The target is a type II toxin-antitoxin system PemK/MazF family toxin from bacteria.

Target sequence: MRHPPRIESGQVWFVDFDPVRGREQGKDRPALVVSSRFHLDLTMRRLICVLPLTSVERVGWIHRVHAGSGGGWVITEQIRTVSAERFRRYAPEIQLSAAELNDVRHVVAQMLII

Starting binder sequence: LIEQLKEAQAEMRRLKPIIDALVDLLIELQKTYSDEHPKFLNVQAEHFKILMQYAAAYRRAEMLKRILREDYGIN

Structure prediction before any mutation:
């Protein structure tokens, strides 16, 4: 059995966003790790910023970035701060290109700076 | 330049324990509250605020170290 990789920026993981006891199984969602290497190192990968992915296309929404083949779209306005304990499965089959990652990071930065 | 570098590094040292405490608090709050609960959101906002201050001090320190090394030969 392969060990799971260390959580790194730009990876997609299935993450449990439902902190409530008794939650329904299957609530894990794919999410893009948007924490920089700097933030990951600073928090010792214990607290990670992510953006959820959706299969729902919203044509013309500037805050939606395509997540490569099979990943759908990144919901850039729904930044979540998640404990590493909520990370369930690394999803290497969903990989954003360098250009897609740059677009996501650019959109997030514009929302945070202004 | 050396004084400005020391000030940036001192700011990082001041902020680090605050960041650590906010990380611990957010992890603990996630055991009880959804990430939409006002209590969690308020602490999350503070985490981002302090993180931005720390990152700014870090970037200032890195810039000053580069200038000191490249222009003055100081490591």
């Amino acid at each position: 059995m392969r060990h799971p990789p260390r959580i790194e920026s730009g990876q997609v993981w299935f993450v449990d966003f439902d902190p409530v006891r008794g939650r329904e199984q299957g609530k894990d969602r794919p999410a893009l790790v948007v924490s920089s290497r700097f933030h990951l190192d600073l928090t010792m990968r214990r607290l990670i910023c992510v953006l959820p992915l959706t299969s729902v296309e919203r044509v013309g929404w500037i805050h939606r970035v395509h997540a490569g083949s099979g990943g759908g779209w990144v919901i850039t306005e729904q930044i979540r701060t998640v404990s590493a304990e909520r990370f369930r499965r690394y999803a290497p089959e969903i990989q954003l290109s360098a250009a897609e990652l740059n677009d996501v990071r650019h959109v997030v930065a514009q929302m945070l700076i202004i | 330049l050396i004084e400005q570098l020391k000030e940036a590094q001192a700011e990082m040292r001041r902020l680090k324990p605050i960041i650590d405490a906010l990380v611990d608090l957010l992890i603990e709050l996630q055991k009880t509250y959804s990430d939409e609960h006002p209590k969690f959101l308020n602490v999350q906002a503070e985490h981002f605020k302090i993180l931005m201050q720390y990152a700014a001090a870090y970037r200032r320190a890195e810039m000053l170290k580069r200038i000191l090394r490249e222009d003055y030969g100081i490591n």

All structures and effects described here are computed predictions, plausible but not verified by measurement.

## Step 1: F40Y

F40Y, when placed in the starting binder, shifts predicted binding unfavorably. F40, on binder helix 2, only grazes target T81, and the tyrosine variant has no reliable pose. So light a contact does not explain the cost of an added hydroxyl. The start remains the parent, the best design so far.

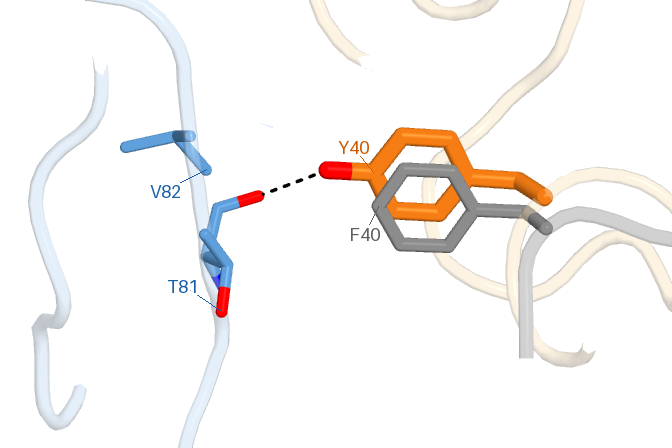
F40Y beside target T81 and V82, with the old side chain in gray, the new one in orange and target residues in blue. Throughout, dashed lines are the polar contacts of just the one model drawn; the description keeps to bonds found in a majority of the models.

## Step 2: K31Y/S34M

The K31Y/S34M variant is predicted to bind about as well as the parent. On helix 1, K31 scarcely reaches target R86, whereas Y31 hydrogen-bonds to target E85. In the binder's loop, M34 rests on target P19, where serine has no steady partner. Extra contacts need not bring a net gain, and neither mutation is kept.

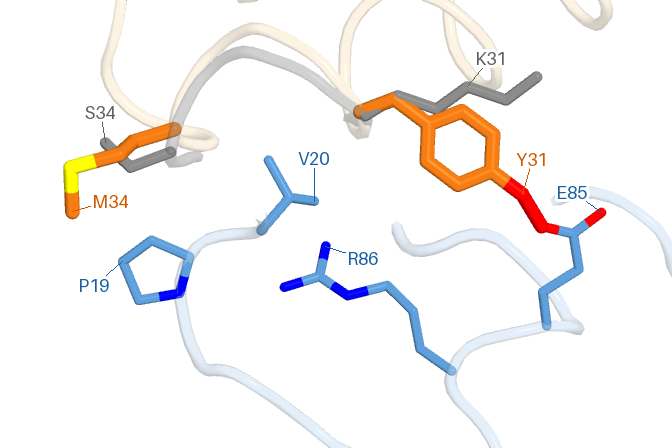
K31Y/S34M with target P19, V20, E85 and R86.

## Step 3: L26F

When you put L26F into the binder, predicted affinity falls. L26, on helix 1, sits against target L47, and the variant cannot be placed with confidence. Both side chains are hydrophobic, so the ring's size or shape is the likely problem. Leucine stays.

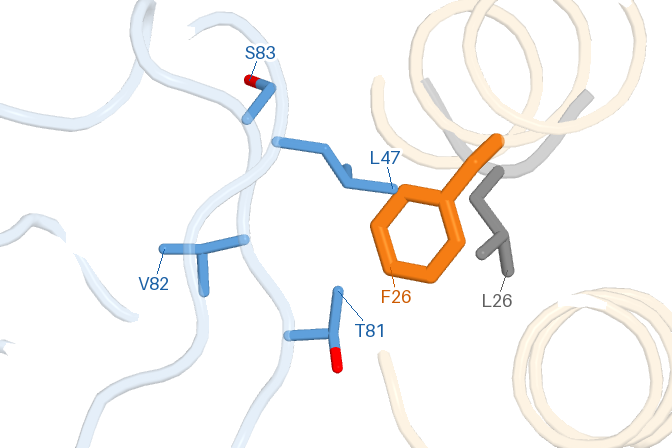
L26F with target L47, T81, V82 and S83.

## Step 4: A55Y

Following A55Y, the complex shows essentially unchanged binding in the model. Alanine and tyrosine at this helix 2 position both contact target F38, which suggests room for a ring but little reward for it. The parent keeps A55.

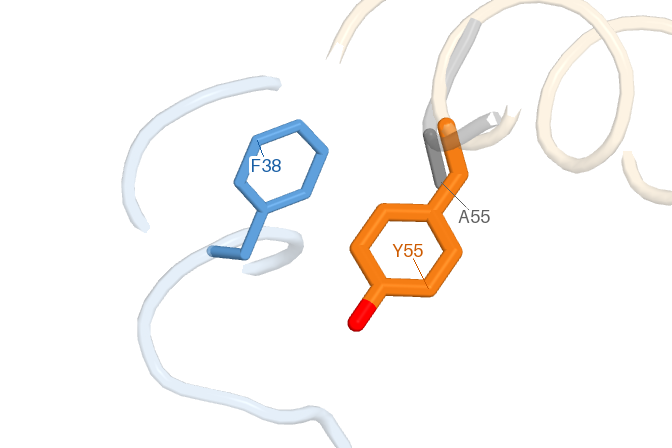
A55Y beside target F38.

## Step 5: L51D

Placing L51D in the parent weakens predicted binding. L51, on helix 2, lies against target H39, while the aspartate variant has no dependable pose. A carboxylate is costly to strip of water and probably suits this contact poorly. The mutation is dropped.

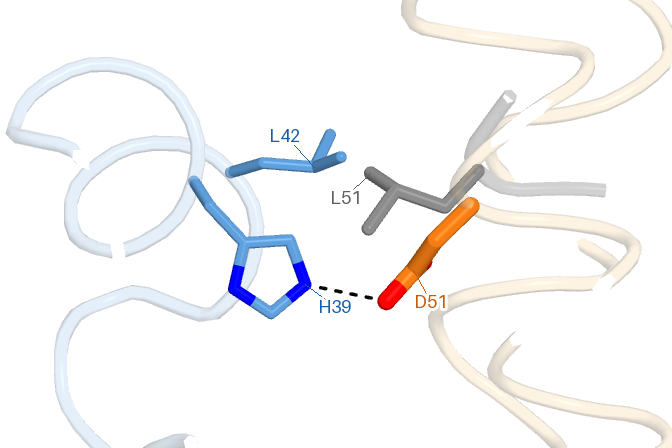
L51D with target H39 and L42.

## Step 6: D24A

Built from the parent, the D24A variant is predicted to be neither a stronger nor a weaker binder. Helix 1 loses its salt bridge to target R46, while a backbone hydrogen bond appears between binder T32 and target R21. The bridge may contribute little, or the new bond may offset its loss. D24 stays.

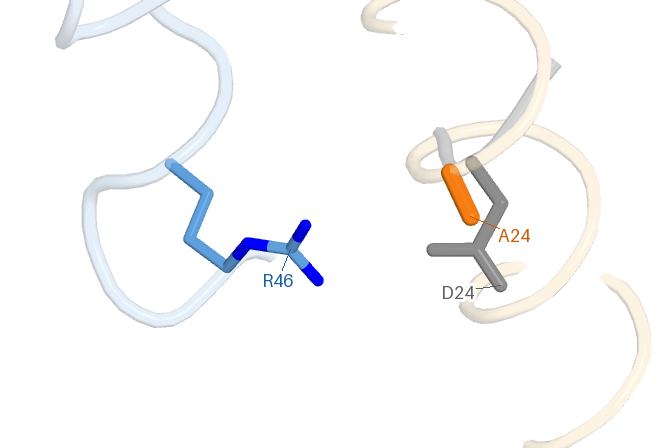
D24A beside target R46.

## Step 7: Q30I/S34V

With Q30I/S34V in the binder, expected affinity drops. Q30, on helix 1, hydrogen-bonds to the backbone of target T81 and S83, touches target V82 and has a backbone hydrogen bond with target R86. Binder S34 has no steady contact. The variant's pose is uncertain. Losing the glutamine amide is the likelier cause, though neither mutation is tested alone, and both are discarded.

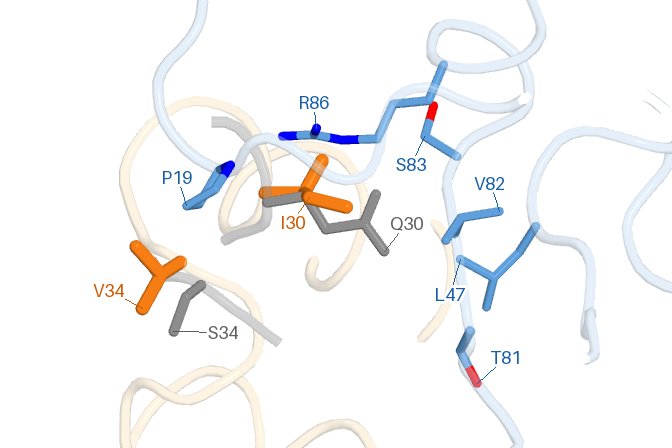
Q30I/S34V with target P19, L47, T81, V82, S83 and R86.

## Step 8: Q44L/L51T

Following Q44L/L51T, the complex shows improved predicted binding. On helix 2, L44 still touches target T81 but gives up glutamine's hydrogen bonds to it, and position 51 moves its contact from target H39 to L42. Elsewhere, binder Q30, D35 and E36 gain packing against target R86, V82 and R80, respectively. The binder may be seated a little differently, but this step cannot credit either mutation alone. The variant becomes the parent.

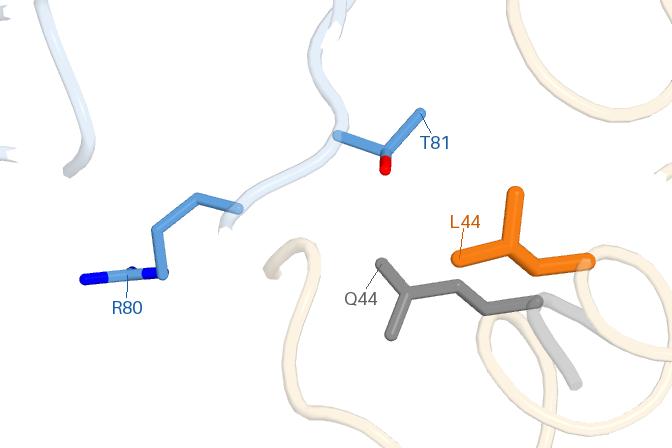
Q44L with target R80 and T81.

## Step 9: D20K/Y54E

D20K/Y54E, placed in the new parent, shifts predicted binding sharply for the worse. D20, on helix 1, only brushes target L42, while Y54, on helix 2, covers target F38 and L42. No trustworthy pose emerges. Putting a charge on that hydrophobic patch in place of a ring is a plausible cause, though D20K may contribute. Neither is kept.

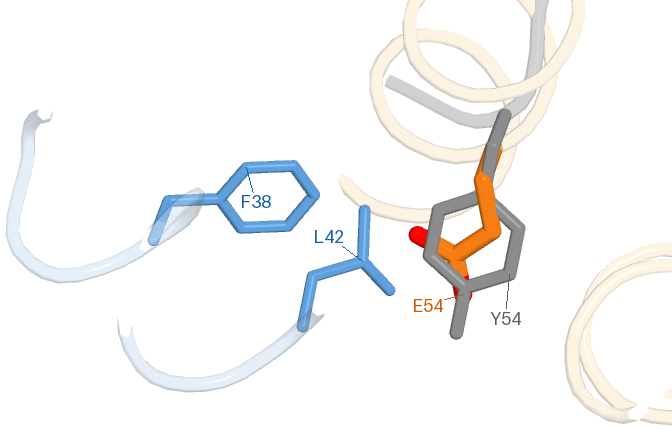
Y54E with target F38 and L42.

## Step 10: L26F/Y54F

The L26F/Y54F variant is predicted to be a far weaker binder than the parent. In the parent, L26 meets target L47 and Y54 meets target F38 and L42; the variant's placement is unresolved. L26F is already unfavorable alone in step 3. The larger loss here could involve the tyrosine hydroxyl, but the parent also differs. Both mutations are dropped.

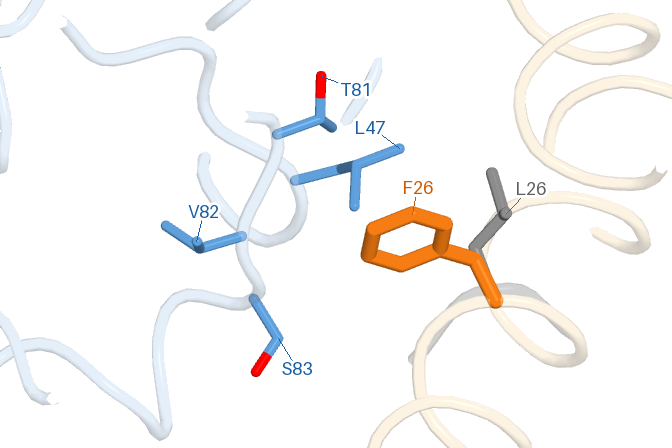
L26F among target L47, T81, V82 and S83.

## Step 11: D35F

When you put D35F into the binder, computed affinity rises. In the loop, D35 touches target R80 and V82 and forms a salt bridge with R80. F35 gives up the bridge but nestles against target F17, R80, V82 and R86. Arginine offers a nonpolar stem and a flat face as well as a charge, so a ring probably fills this site better.

Binder Q30 also trades packing against target R86 for a hydrogen bond to it, and binder E36 stops packing against target R80. D35F joins Q44L/L51T in the parent.

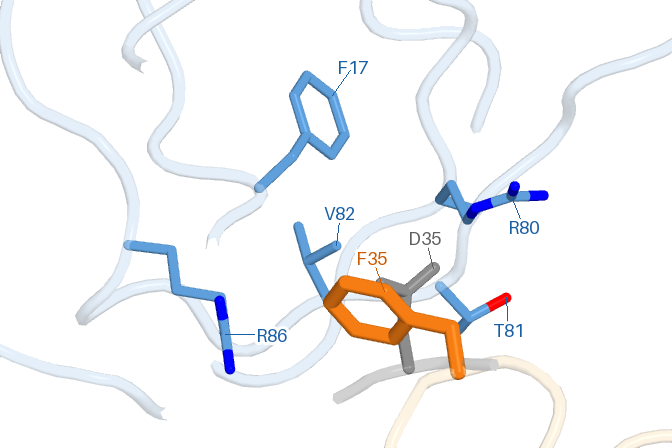
D35F with target F17, R80, T81, V82 and R86.

## Step 12: I27D

Following I27D, modelled binding is severely impaired. I27, on helix 1, leans on target R46 and S83. Aspartate forms a salt bridge and a hydrogen bond with those same residues, but binder V23 loses contact with target L47. The polar bonds apparently fail to repay the lost packing and the cost of burying a charge. I27 stays.

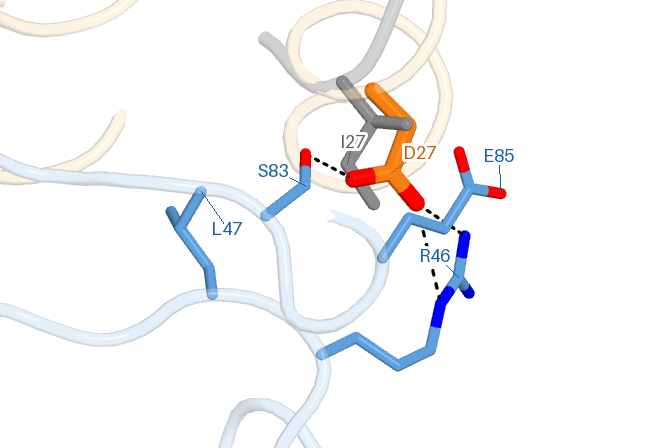
I27D with target R46, L47, S83 and E85.

## Step 13: H47Y/T51V

H47Y/T51V leaves predicted binding about where it was. On helix 2, tyrosine reproduces histidine's hydrogen bond to target H39 and its packing against target L47. Valine, similar in shape to threonine, keeps the contact with target L42. The matching contacts fit the even result, and the parent is unchanged.

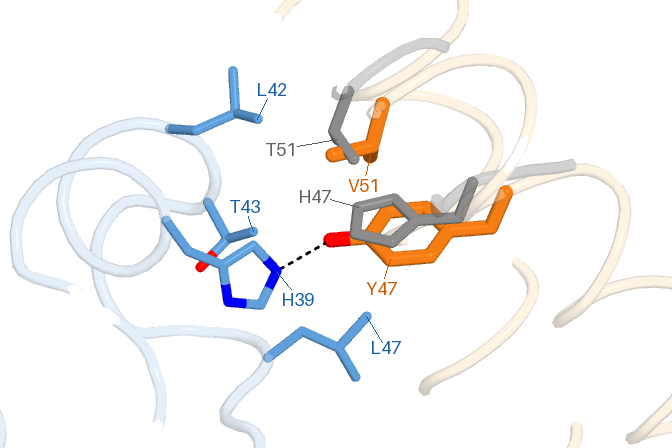
H47Y/T51V with target H39, L42, T43 and L47.

## Step 14: V23K

The V23K variant is expected to bind much more weakly than the parent. V23, on helix 1, tucks against target T43, R46 and L47, and the lysine variant finds no convincing pose. A long, charged side chain probably fits badly in this close packing, especially beside an arginine. Valine is retained.

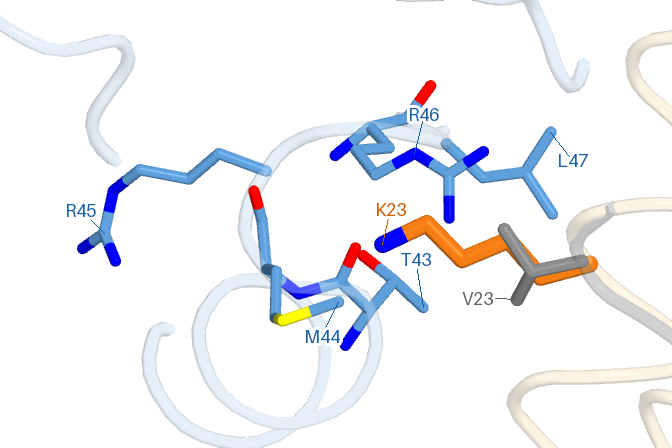
V23K overlaid on the parent's pose, with target T43, M44, R45, R46 and L47.

## Step 15: L44H/Y54R

Put L44H/Y54R into the binder and predicted affinity falls steeply. The parent's L44 touches target T81 and its Y54 lies on target F38 and L42; the variant's contacts cannot be assigned reliably. As in step 9, a charge at position 54 accompanies a large loss, but a second mutation again clouds the cause. Neither is carried forward.

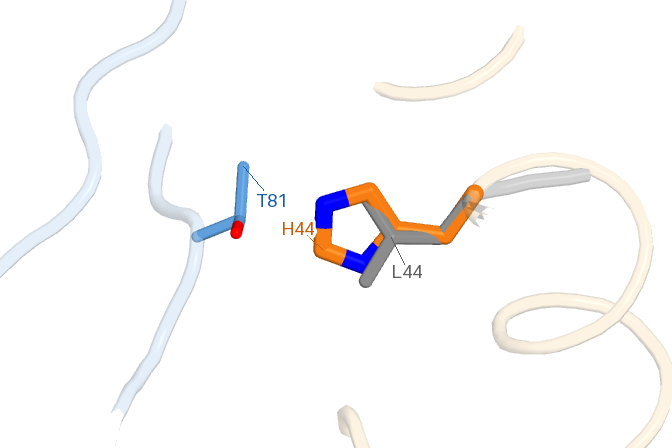
L44H overlaid on the parent's pose, beside target T81.

## Step 16: H47Y/D71Y

After H47Y/D71Y, the complex shows impaired binding in the model. Y47 preserves the contacts with target H39 and L47, and position 71, near the end of helix 2, has no steady target contact before or after. The contacts do not explain the loss. The parent stands.

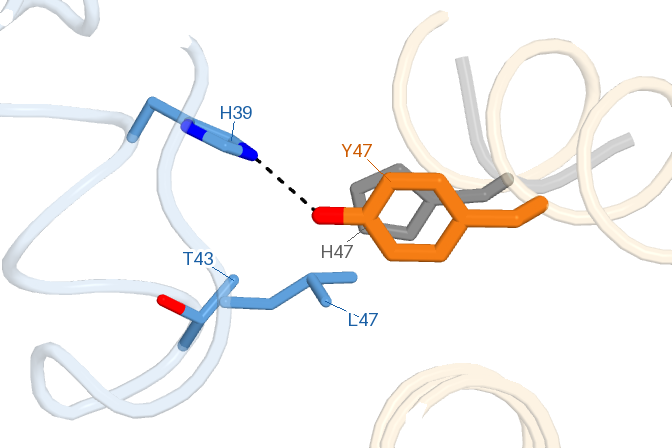
H47Y with target H39, T43 and L47.

## Step 17: V23D

V23D, placed in the parent, brings a large unfavorable shift in predicted binding. Of valine's partners, target T43, R46 and L47, aspartate keeps only L47. Binder I27 gains contact with target L47, but binder H47 loses target H39 and L47, and binder F48 loses target C49. Together with V23K, this suggests that position 23 tolerates neither charge. V23 stays.

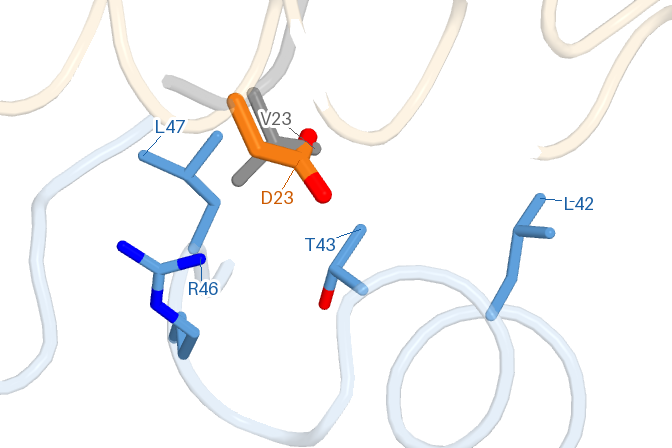
V23D with target L42, T43, R46 and L47.

## Step 18: L44Q

The L44Q variant is predicted to be a stronger binder than the parent. Leucine only rests against target T81, whereas the restored glutamine also hydrogen-bonds to its side chain and backbone. Binder F48 gains contacts with target I79, T81 and L112, while binder T51 loses target L42.

An amide seems the better partner for this target strand. That hints that L51T drives the gain in step 8, although D35F has since changed the background. The variant becomes the parent.

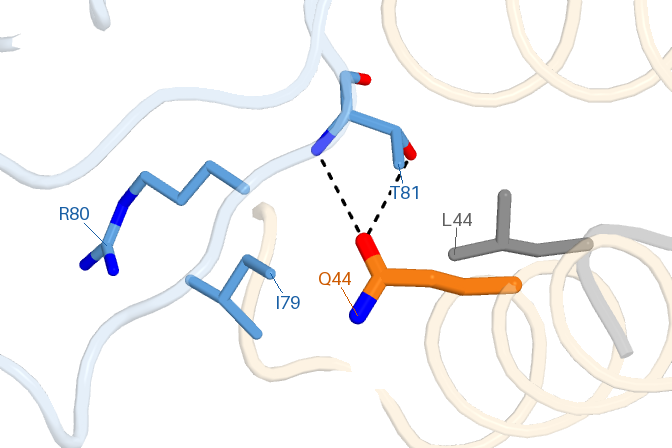
L44Q with target I79, R80 and T81.

## Step 19: H47Q

When you put H47Q into the binder, expected affinity declines. Histidine hydrogen-bonds to target H39 and presses against target L47, whereas glutamine only skims target H39, T43 and L47. Binder F48 also loses target T81. Since tyrosine preserves histidine's contacts, a ring bearing a polar group probably matters here. H47Q is not kept.

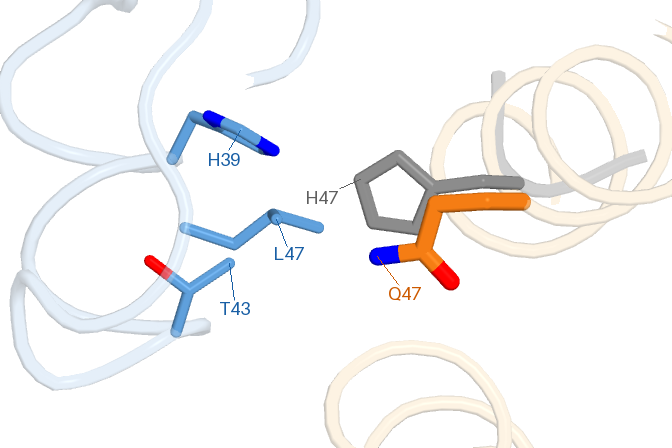
H47Q with target H39, T43 and L47.

## The resulting design

The best design is the step 18 variant, which differs from the start by D35F/L51T. It is predicted to bind far better than the start, and its interface is modelled with confidence.

Final binder sequence: LIEQLKEAQAEMRRLKPIIDALVDLLIELQKTYSFEHPKFLNVQAEHFKITMQYAAAYRRAEMLKRILREDYGIN

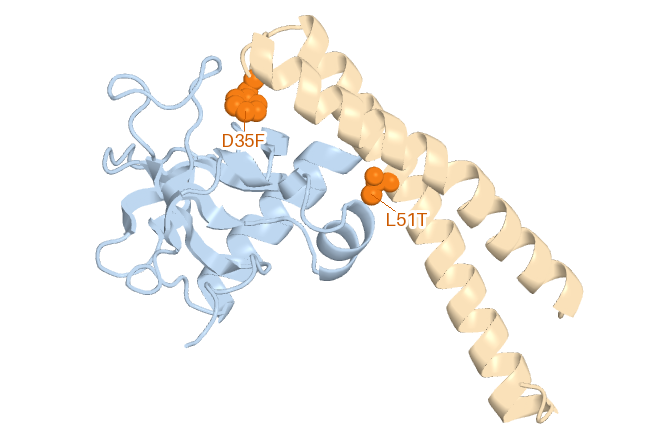
The whole final complex, with the target in pale blue, the binder in pale orange and the D35F/L51T side chains as orange spheres.

## What this target wants

Along the target strand from R80 to S83, the predictions favor an aromatic ring combined with neutral hydrogen bonding. Binder F35 sits among target F17, R80, V82 and R86, while the amides of binder Q30 and Q44 engage the strand's backbone.

Around target T43, R46 and L47, they favor aliphatic side chains at binder V23, L26 and I27. On helix 2, position 47 appears to need a ring that can hydrogen-bond to target H39, and F48 supplies packing against target C49, I79, T81 and L112. Binder K16, I19, Y54, A55 and Y58 cover the patch formed by target F38 and L42. Y54 is worth preserving, although it is only ever changed alongside another residue. Position 51 seems suited to a small, uncharged side chain such as threonine.

The predictions argue against either charge at binder position 23, aspartate at 27 or 51, phenylalanine at 26, tyrosine at 40, glutamine at 47 and, less certainly, charge at 54. Above all, they give no reason to answer every target arginine with an acid: the salt bridge from position 24 appears dispensable, and hydrophobic side chains fare better than aspartate at both 27 and 35.